# Changing a minibinder against a DUF1330 protein

The target is a DUF1330 domain-containing protein from Actinomycetota.

Target sequence: MTAYVISDVVGLDPELIAQYRTLARASIQRYDGQYLTNVGNTIDHVEGDWQPANIVLLSFPSMKRAREWYTSQEYAPALVVRRTALRRSLIFVAGADES

Starting minibinder: GEELLEKYLSILDDRGYSEETLERLKISFRLLYRRYVKKGMSPKEAAKKIKKLIELEIKFRNARGNYSDTSEEEREFIKAFQ

Predicted complex (target, then binder):
Amino acid sequence: MTAYVISDVVGLDPELIAQYRTLARASIQRYDGQYLTNVGNTIDHVEGDWQPANIVLLSFPSMKRAREWYTSQEYAPALVVRRTALRRSLIFVAGADES
Amino acid sequence: GEELLEKYLSILDDRGYSEETLERLKISFRLLYRRYVKKGMSPKEAAKKIKKLIELEIKFRNARGNYSDTSEEEREFIKAFQ
Repeated sequence: MTAYVISDVVGLDPELIAQYRTLARASIQRYDGQYLTNVGNTIDHVEGDWQPANIVLLSFPSMKRAREWYTSQEYAPALVVRRTALRRSLIFVAGADES
Repeated sequence: GEELLEKYLSILDDRGYSEETLERLKISFRLLYRRYVKKGMSPKEAAKKIKKLIELEIKFRNARGNYSDTSEEEREFIKAFQ
């Protein structure tokens, strides 16, 4: 069942962010992932103290596929630049049918 | 400098990466090296930092051979990149 990858992102280095985005997108597509929302999309802060500026939300066909993507050769070049390009919290969440 | 960086990048050559992945990894590490130097790190220190990051990437990759046994390595890998 569908898995969701959720990231609360803060950009640090614009040049490395551009490279990260290109490499990450290709790897996500390779593993059948889809962007459901991304940096720059509107966020309404309706209630609570959490005030994210940027949310990246991906779907993958399964938790297994999401984990395969994250550890894949295809994603590794993006991860090399990611830690300098941006800071993030990253979680994987199983869809309701996998809970 | 760059000669030391290229020496360290060659560590990746025999680690089981596809040709495409190897090329992209080296491009990513070179880009990161250049950003470290541009931000004030000496070329020698930047190259040594890249070497450590290469070693971390290889360690994470070697742990992927058995997914059921790599859950601990996967958690450690995630922590290292936070």

All structures and effects on binding described here are computed, and none has been tested by experiment.

1. Y17E is predicted to be severely damaging. In the starting design, the binder's Tyr17 sits in the loop before helix 2 and rests against the target's Gln73. With glutamate there, the model finds no reliable placement for the binder. The ring may support both this contact and the shape of the loop, jobs that a flexible, charged side chain would do poorly. The starting sequence remains the working design.

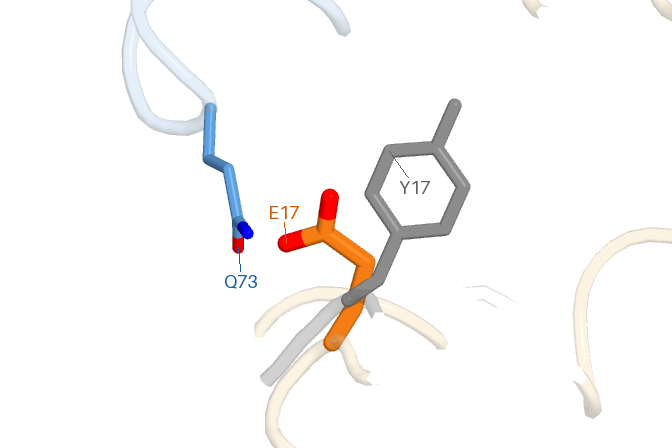
Y17E is overlaid on the earlier pose beside the target's Gln73, with the old side chain in gray, the new one in orange and the target's residues in blue. These views use one predicted model apiece and draw its polar contacts as dashes; the description keeps to bonds found in a majority of the models.

2. Y67D is expected to reduce affinity sharply. The binder's Tyr67, in helix 4, lies against the target's Arg67. An aspartate might seem a natural partner for arginine, but the mutant has no convincing bound position. This suggests that the broad face of the ring offers something a short acid cannot, and the change is dropped.

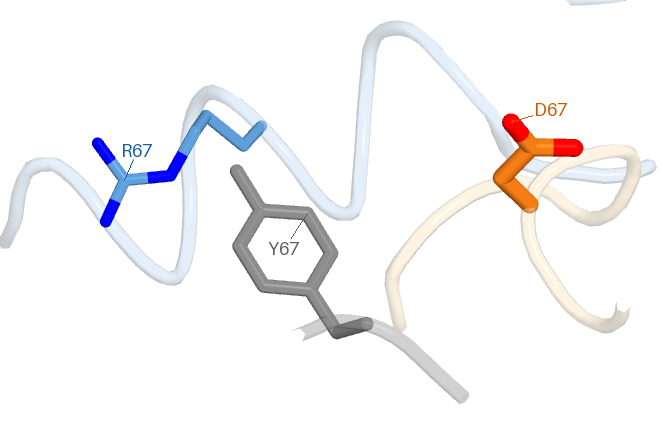
Y67D is overlaid on the earlier pose near the target's Arg67.

3. Y67Q is less likely to bind, by the model, than the working design. Glutamine is longer than aspartate and uncharged, and the penalty is smaller, but the tyrosine's contact with the target's Arg67 again gives way to an uncertain complex. Losing the ring is the probable cost in both mutants, so tyrosine stays.

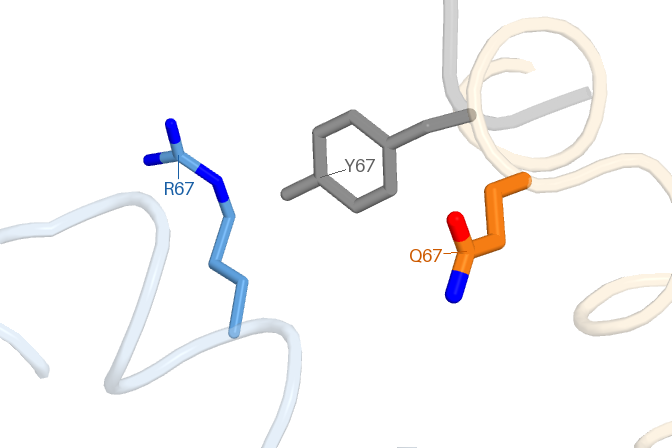
Y67Q is shown on the earlier pose with the target's Arg67.

4. F81L brings a large drop in predicted affinity. Phe81, in the binder's terminal loop, only grazes the target's Arg83, yet the leucine mutant cannot be docked with confidence. So light a contact does not explain the result. The ring may help hold the binder's own fold together, and it is retained.

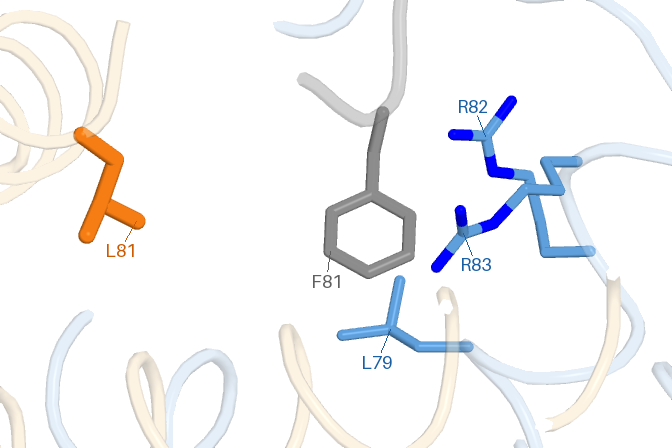
F81L is overlaid on the earlier pose near the target's Leu79, Arg82 and Arg83.

5. L32V is predicted to be advantageous. From the binder's helix 2, Leu32 reaches the target's Leu16, Val80 and Thr84. Valine keeps Thr84 and meets Val81, giving up Leu16 and Val80. The side chain is still hydrophobic but shorter, which perhaps lets the helix sit more comfortably against this largely nonpolar patch. This mutant becomes the working design.

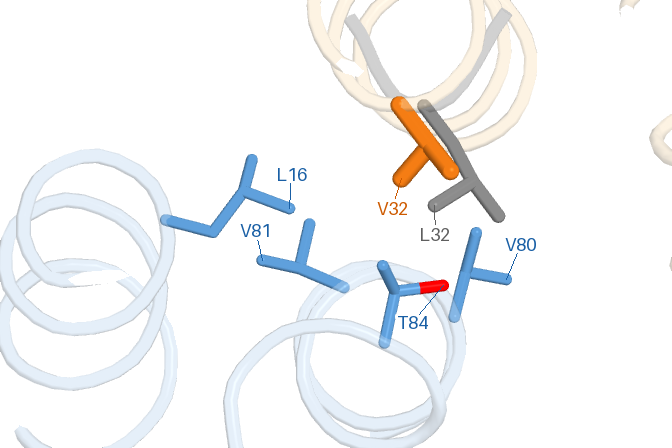
L32V is shown among the target's Leu16, Val80, Val81 and Thr84.

6. With R24E, the design is far less likely to bind, by the model. Arg24, early in the binder's helix 2, leans on the target's Pro77, and the glutamate mutant has no dependable pose. The change shortens the side chain and reverses its charge, so it could both uncover the proline and bring an acid near the target's Glu74. Arginine is kept.

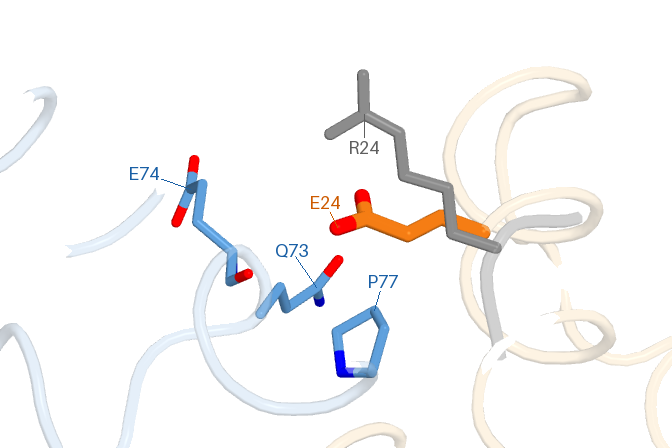
R24E is placed on the earlier pose alongside the target's Gln73, Glu74 and Pro77.

7. E57I is expected to reduce affinity. Glu57, in the binder's helix 3, forms a salt bridge with the target's Arg83, whereas isoleucine touches Ala76, and the whole binder shifts. Its Val32, Arg35 and Phe81 gain contacts with the target's Val80, Thr84 and Leu79, respectively. However, its Thr21 loses a hydrogen bond to the target's Gln73, and its Arg35 separates from the target's Glu15, breaking another salt bridge. The added packing apparently cannot replace these polar anchors, and Glu57 stays.

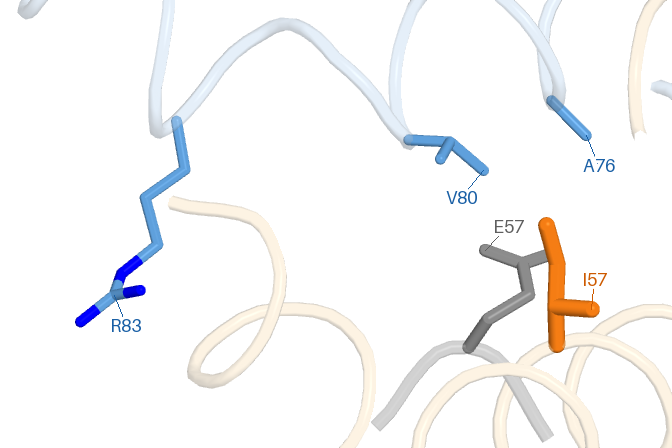
E57I is shown with the target's Ala76, Val80 and Arg83.

8. S28A/Y36F is predicted to be tolerated, with no clear gain or loss. Each change removes a hydroxyl from the binder's helix 2. Ala28 still fits against the target's Pro77 and Val80 but lacks serine's hydrogen bond to the Pro77 backbone. Phe36 likewise stays against the target's Thr84 without tyrosine's hydrogen bond. Elsewhere, the binder's Glu74 gains a salt bridge to the target's Arg83, and its Leu31 leaves the target's Leu16. Shape may matter more here than the hydroxyls, although opposing effects could be cancelling. The working design is unchanged.

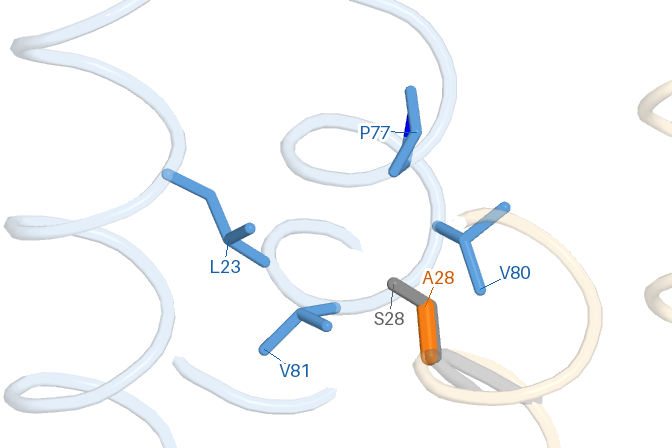
The S28A change is shown near the target's Leu23, Pro77, Val80 and Val81.

9. F60A lowers the predicted affinity. In the working design, Phe60 extends from the binder's helix 3 to the target's Tyr70, Thr71 and Leu79. Alanine makes no lasting contact with the target, and the binder moves. A methyl group is probably too small to fill the space between these residues, so phenylalanine remains.

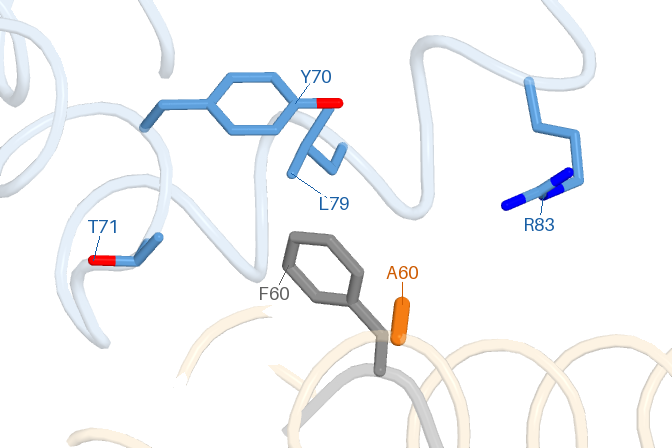
F60A is shown beside the target's Tyr70, Thr71, Leu79 and Arg83.

10. E73L is expected to enhance affinity. Neither glutamate nor leucine at this position in the binder's helix 4 touches the target consistently. The differences appear elsewhere: the binder's Glu57 now meets the target's Val80, and its Glu74 forms a salt bridge with the target's Arg83. Leucine favors helices and removes a negative charge next to Glu74, so it may steady this part of the binder, though the contacts do not establish a cause. Leu73 joins Val32 in the working design.

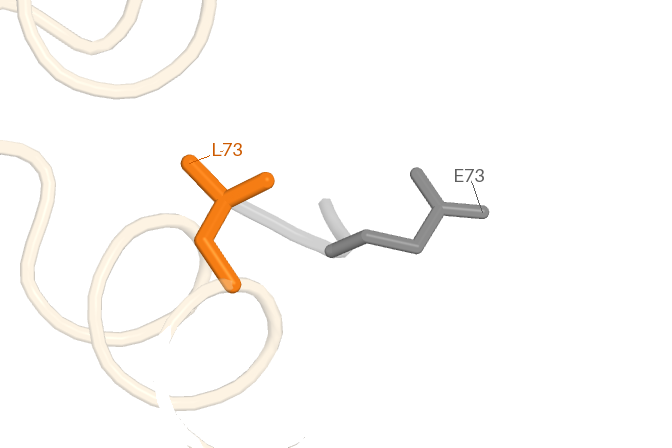
E73L is shown with the old binder overlaid on the new pose and no target residue close enough to draw.

11. L53I/E57Q is predicted to be damaging. Both changes lie in the binder's helix 3. Leu53 brushes the target's Thr84, while isoleucine has no stable contact. Gln57 gives up glutamate's contact with the target's Val80 and replaces the salt bridge to Arg83 with a hydrogen bond. The binder's Tyr17 picks up a contact with the target's Gln73. Losing the charge at position 57 would fit the E57I result, but Ile53 may share the blame. Neither change is adopted.

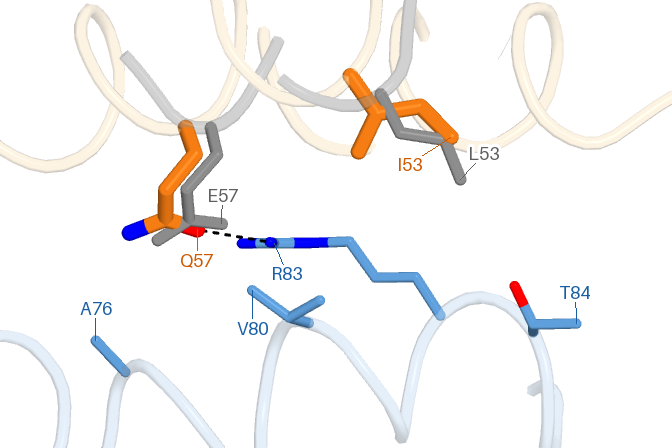
L53I/E57Q is shown with the target's Ala76, Val80, Arg83 and Thr84.

12. V32L, which restores the original residue, is expected to reduce affinity. In the current working design, the binder's Val32 touches only the target's Thr84, and leucine again reaches Leu16 and Val80 as well. The model has now preferred valine in both directions, which suggests that a compact fit matters more here than a longer reach. Valine stays.

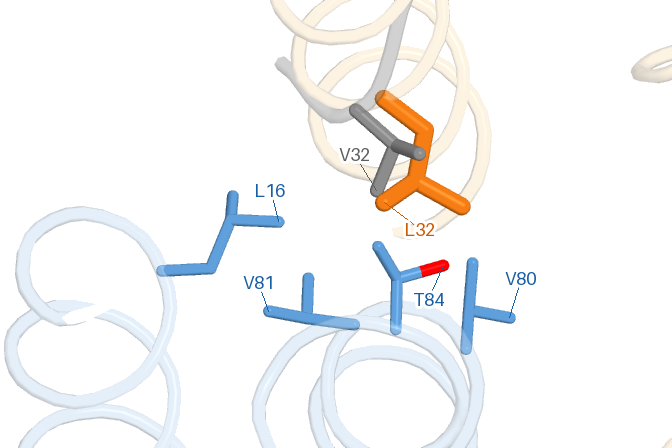
V32L is shown among the target's Leu16, Val80, Val81 and Thr84.

13. T21N/V32N makes binding less likely, by the model. At the start of the binder's helix 2, Asn21 preserves threonine's packing and hydrogen bond with the target's Gln73, which the binder's Tyr17 also comes to touch. Asn32 trades valine's packing against the target's Thr84 for hydrogen bonds to that residue and the Val80 backbone. Burying an amide in a nonpolar patch may cost more than those bonds return, but the effect of Asn21 cannot be separated out. The pair is set aside.

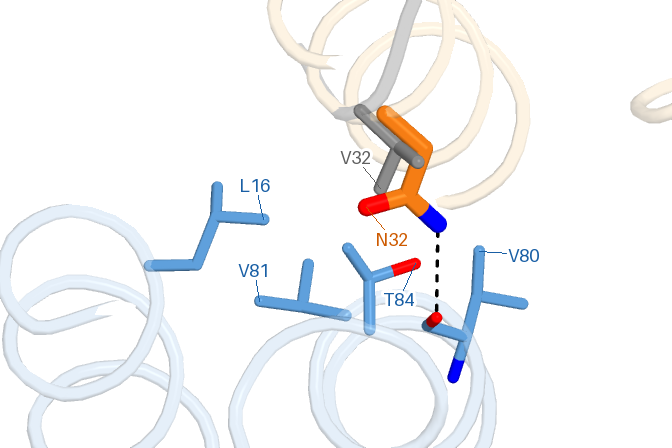
The V32N change is shown with the target's Leu16, Val80, Val81 and Thr84.

14. L31Y/F60W is predicted to weaken binding. In the binder's helix 2, Tyr31 keeps leucine's contact with the target's Gln19 and adds Leu16. In helix 3, Trp60 keeps phenylalanine's contacts with the target's Tyr70 and Leu79 and adds Arg83. These gains do not explain the outcome. Either larger ring might crowd the interface, and the working design keeps Leu31 and Phe60.

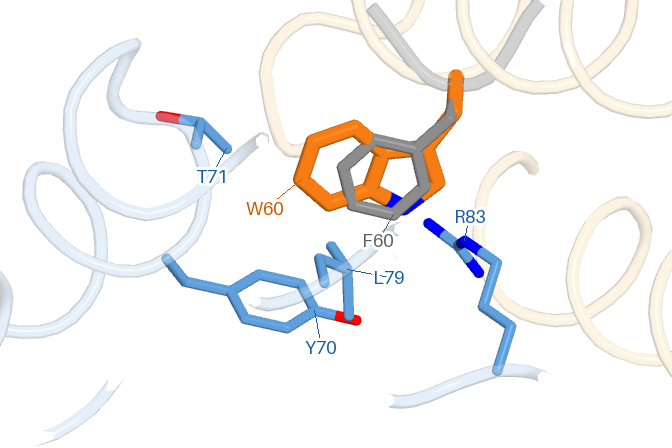
The F60W change is shown beside the target's Tyr70, Thr71, Leu79 and Arg83.

15. L56H/Y67F is predicted to be advantageous. Leu56, in the binder's helix 3, has no persistent target contact, but histidine lies against the target's Arg83. The binder's Tyr67, which by now touches only the target's Tyr70, becomes a phenylalanine nestled among Arg67, Tyr70, Thr71 and Phe92. The binder's Phe60 and Thr70 also reach the target's Thr71, and its Val32 regains Val81, while its Glu57 leaves Val80. Unlike aspartate and glutamine, Phe67 keeps the ring, and shedding the hydroxyl may let it settle deeper. Either change could supply the gain, and both enter the working design.

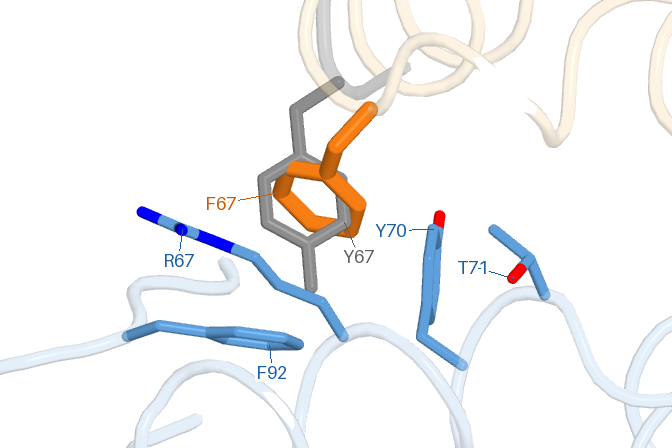
Y67F is shown with the target's Arg67, Tyr70, Thr71 and Phe92, with the old binder overlaid on the new pose.

16. F77Y is expected to reduce affinity. The binder's Phe77, in helix 4, rests on the target's Arg83. Tyrosine keeps that contact and adds hydrogen bonds to the target's Thr84 and the Arg83 backbone, which the binder's Gln82 now bonds to as well. Meanwhile, the binder's Val32 loses the target's Val81, and its Phe60 and Thr70 lose Thr71. Accommodating the hydroxyl seems to loosen packing elsewhere, so Phe77 is kept.

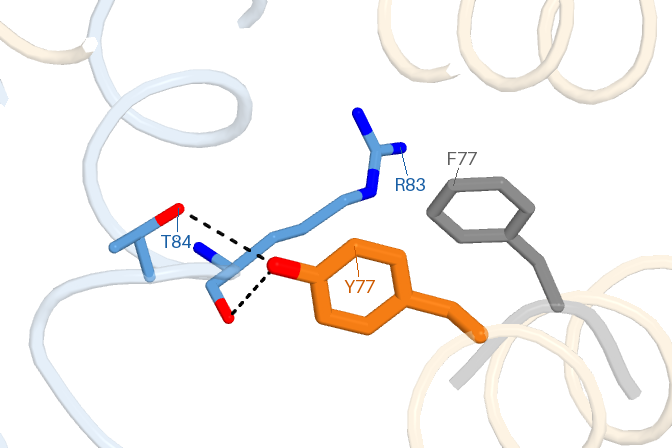
F77Y is shown next to the target's Arg83 and Thr84.

The best design overall is mutant 15, which carries L32V/L56H/Y67F/E73L. It has a confidently modeled interface and is predicted to be far more likely to bind than the starting design.

Final sequence: GEELLEKYLSILDDRGYSEETLERLKISFRLVYRRYVKKGMSPKEAAKKIKKLIEHEIKFRNARGNFSDTSELEREFIKAFQ

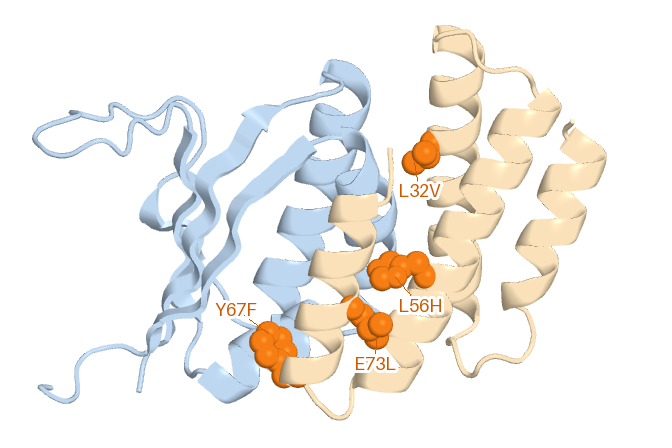
The whole final complex is shown with the target in pale blue, the binder in pale orange and the side chains that differ from the start as orange spheres.

For this target, the predictions favor close nonpolar packing along the helical stretch from Pro77 to Thr84. The binder's helix 2 covers it with Arg24, Leu25, a small residue at 28, Phe29, a compact valine at 32 and a ring at 36. The target's Tyr70 and Thr71 suit phenylalanines at binder positions 60 and 67. Its Arg83 is best surrounded by both acids and rings, with the binder's Glu57 and Glu74 forming salt bridges and His56 and Phe77 lying against it. At the edges, the binder's Thr21 and the preceding loop hydrogen bond to the target's Gln73, while its Arg35 and Lys39 pair with the acidic patch of Asp13 and Glu15.

Binder residues with little or no target contact also matter in the model, which favors keeping Tyr17 and Phe81 and placing leucine at 73. It disfavors acids at 17, 24 and 67, removing the ring at 60 or 67, and losing the charge at 57. Extra bulk and extra hydrogen bonds call for caution too: Leu32 and Tyr77 each reach more of the target, yet each is predicted to bind less well.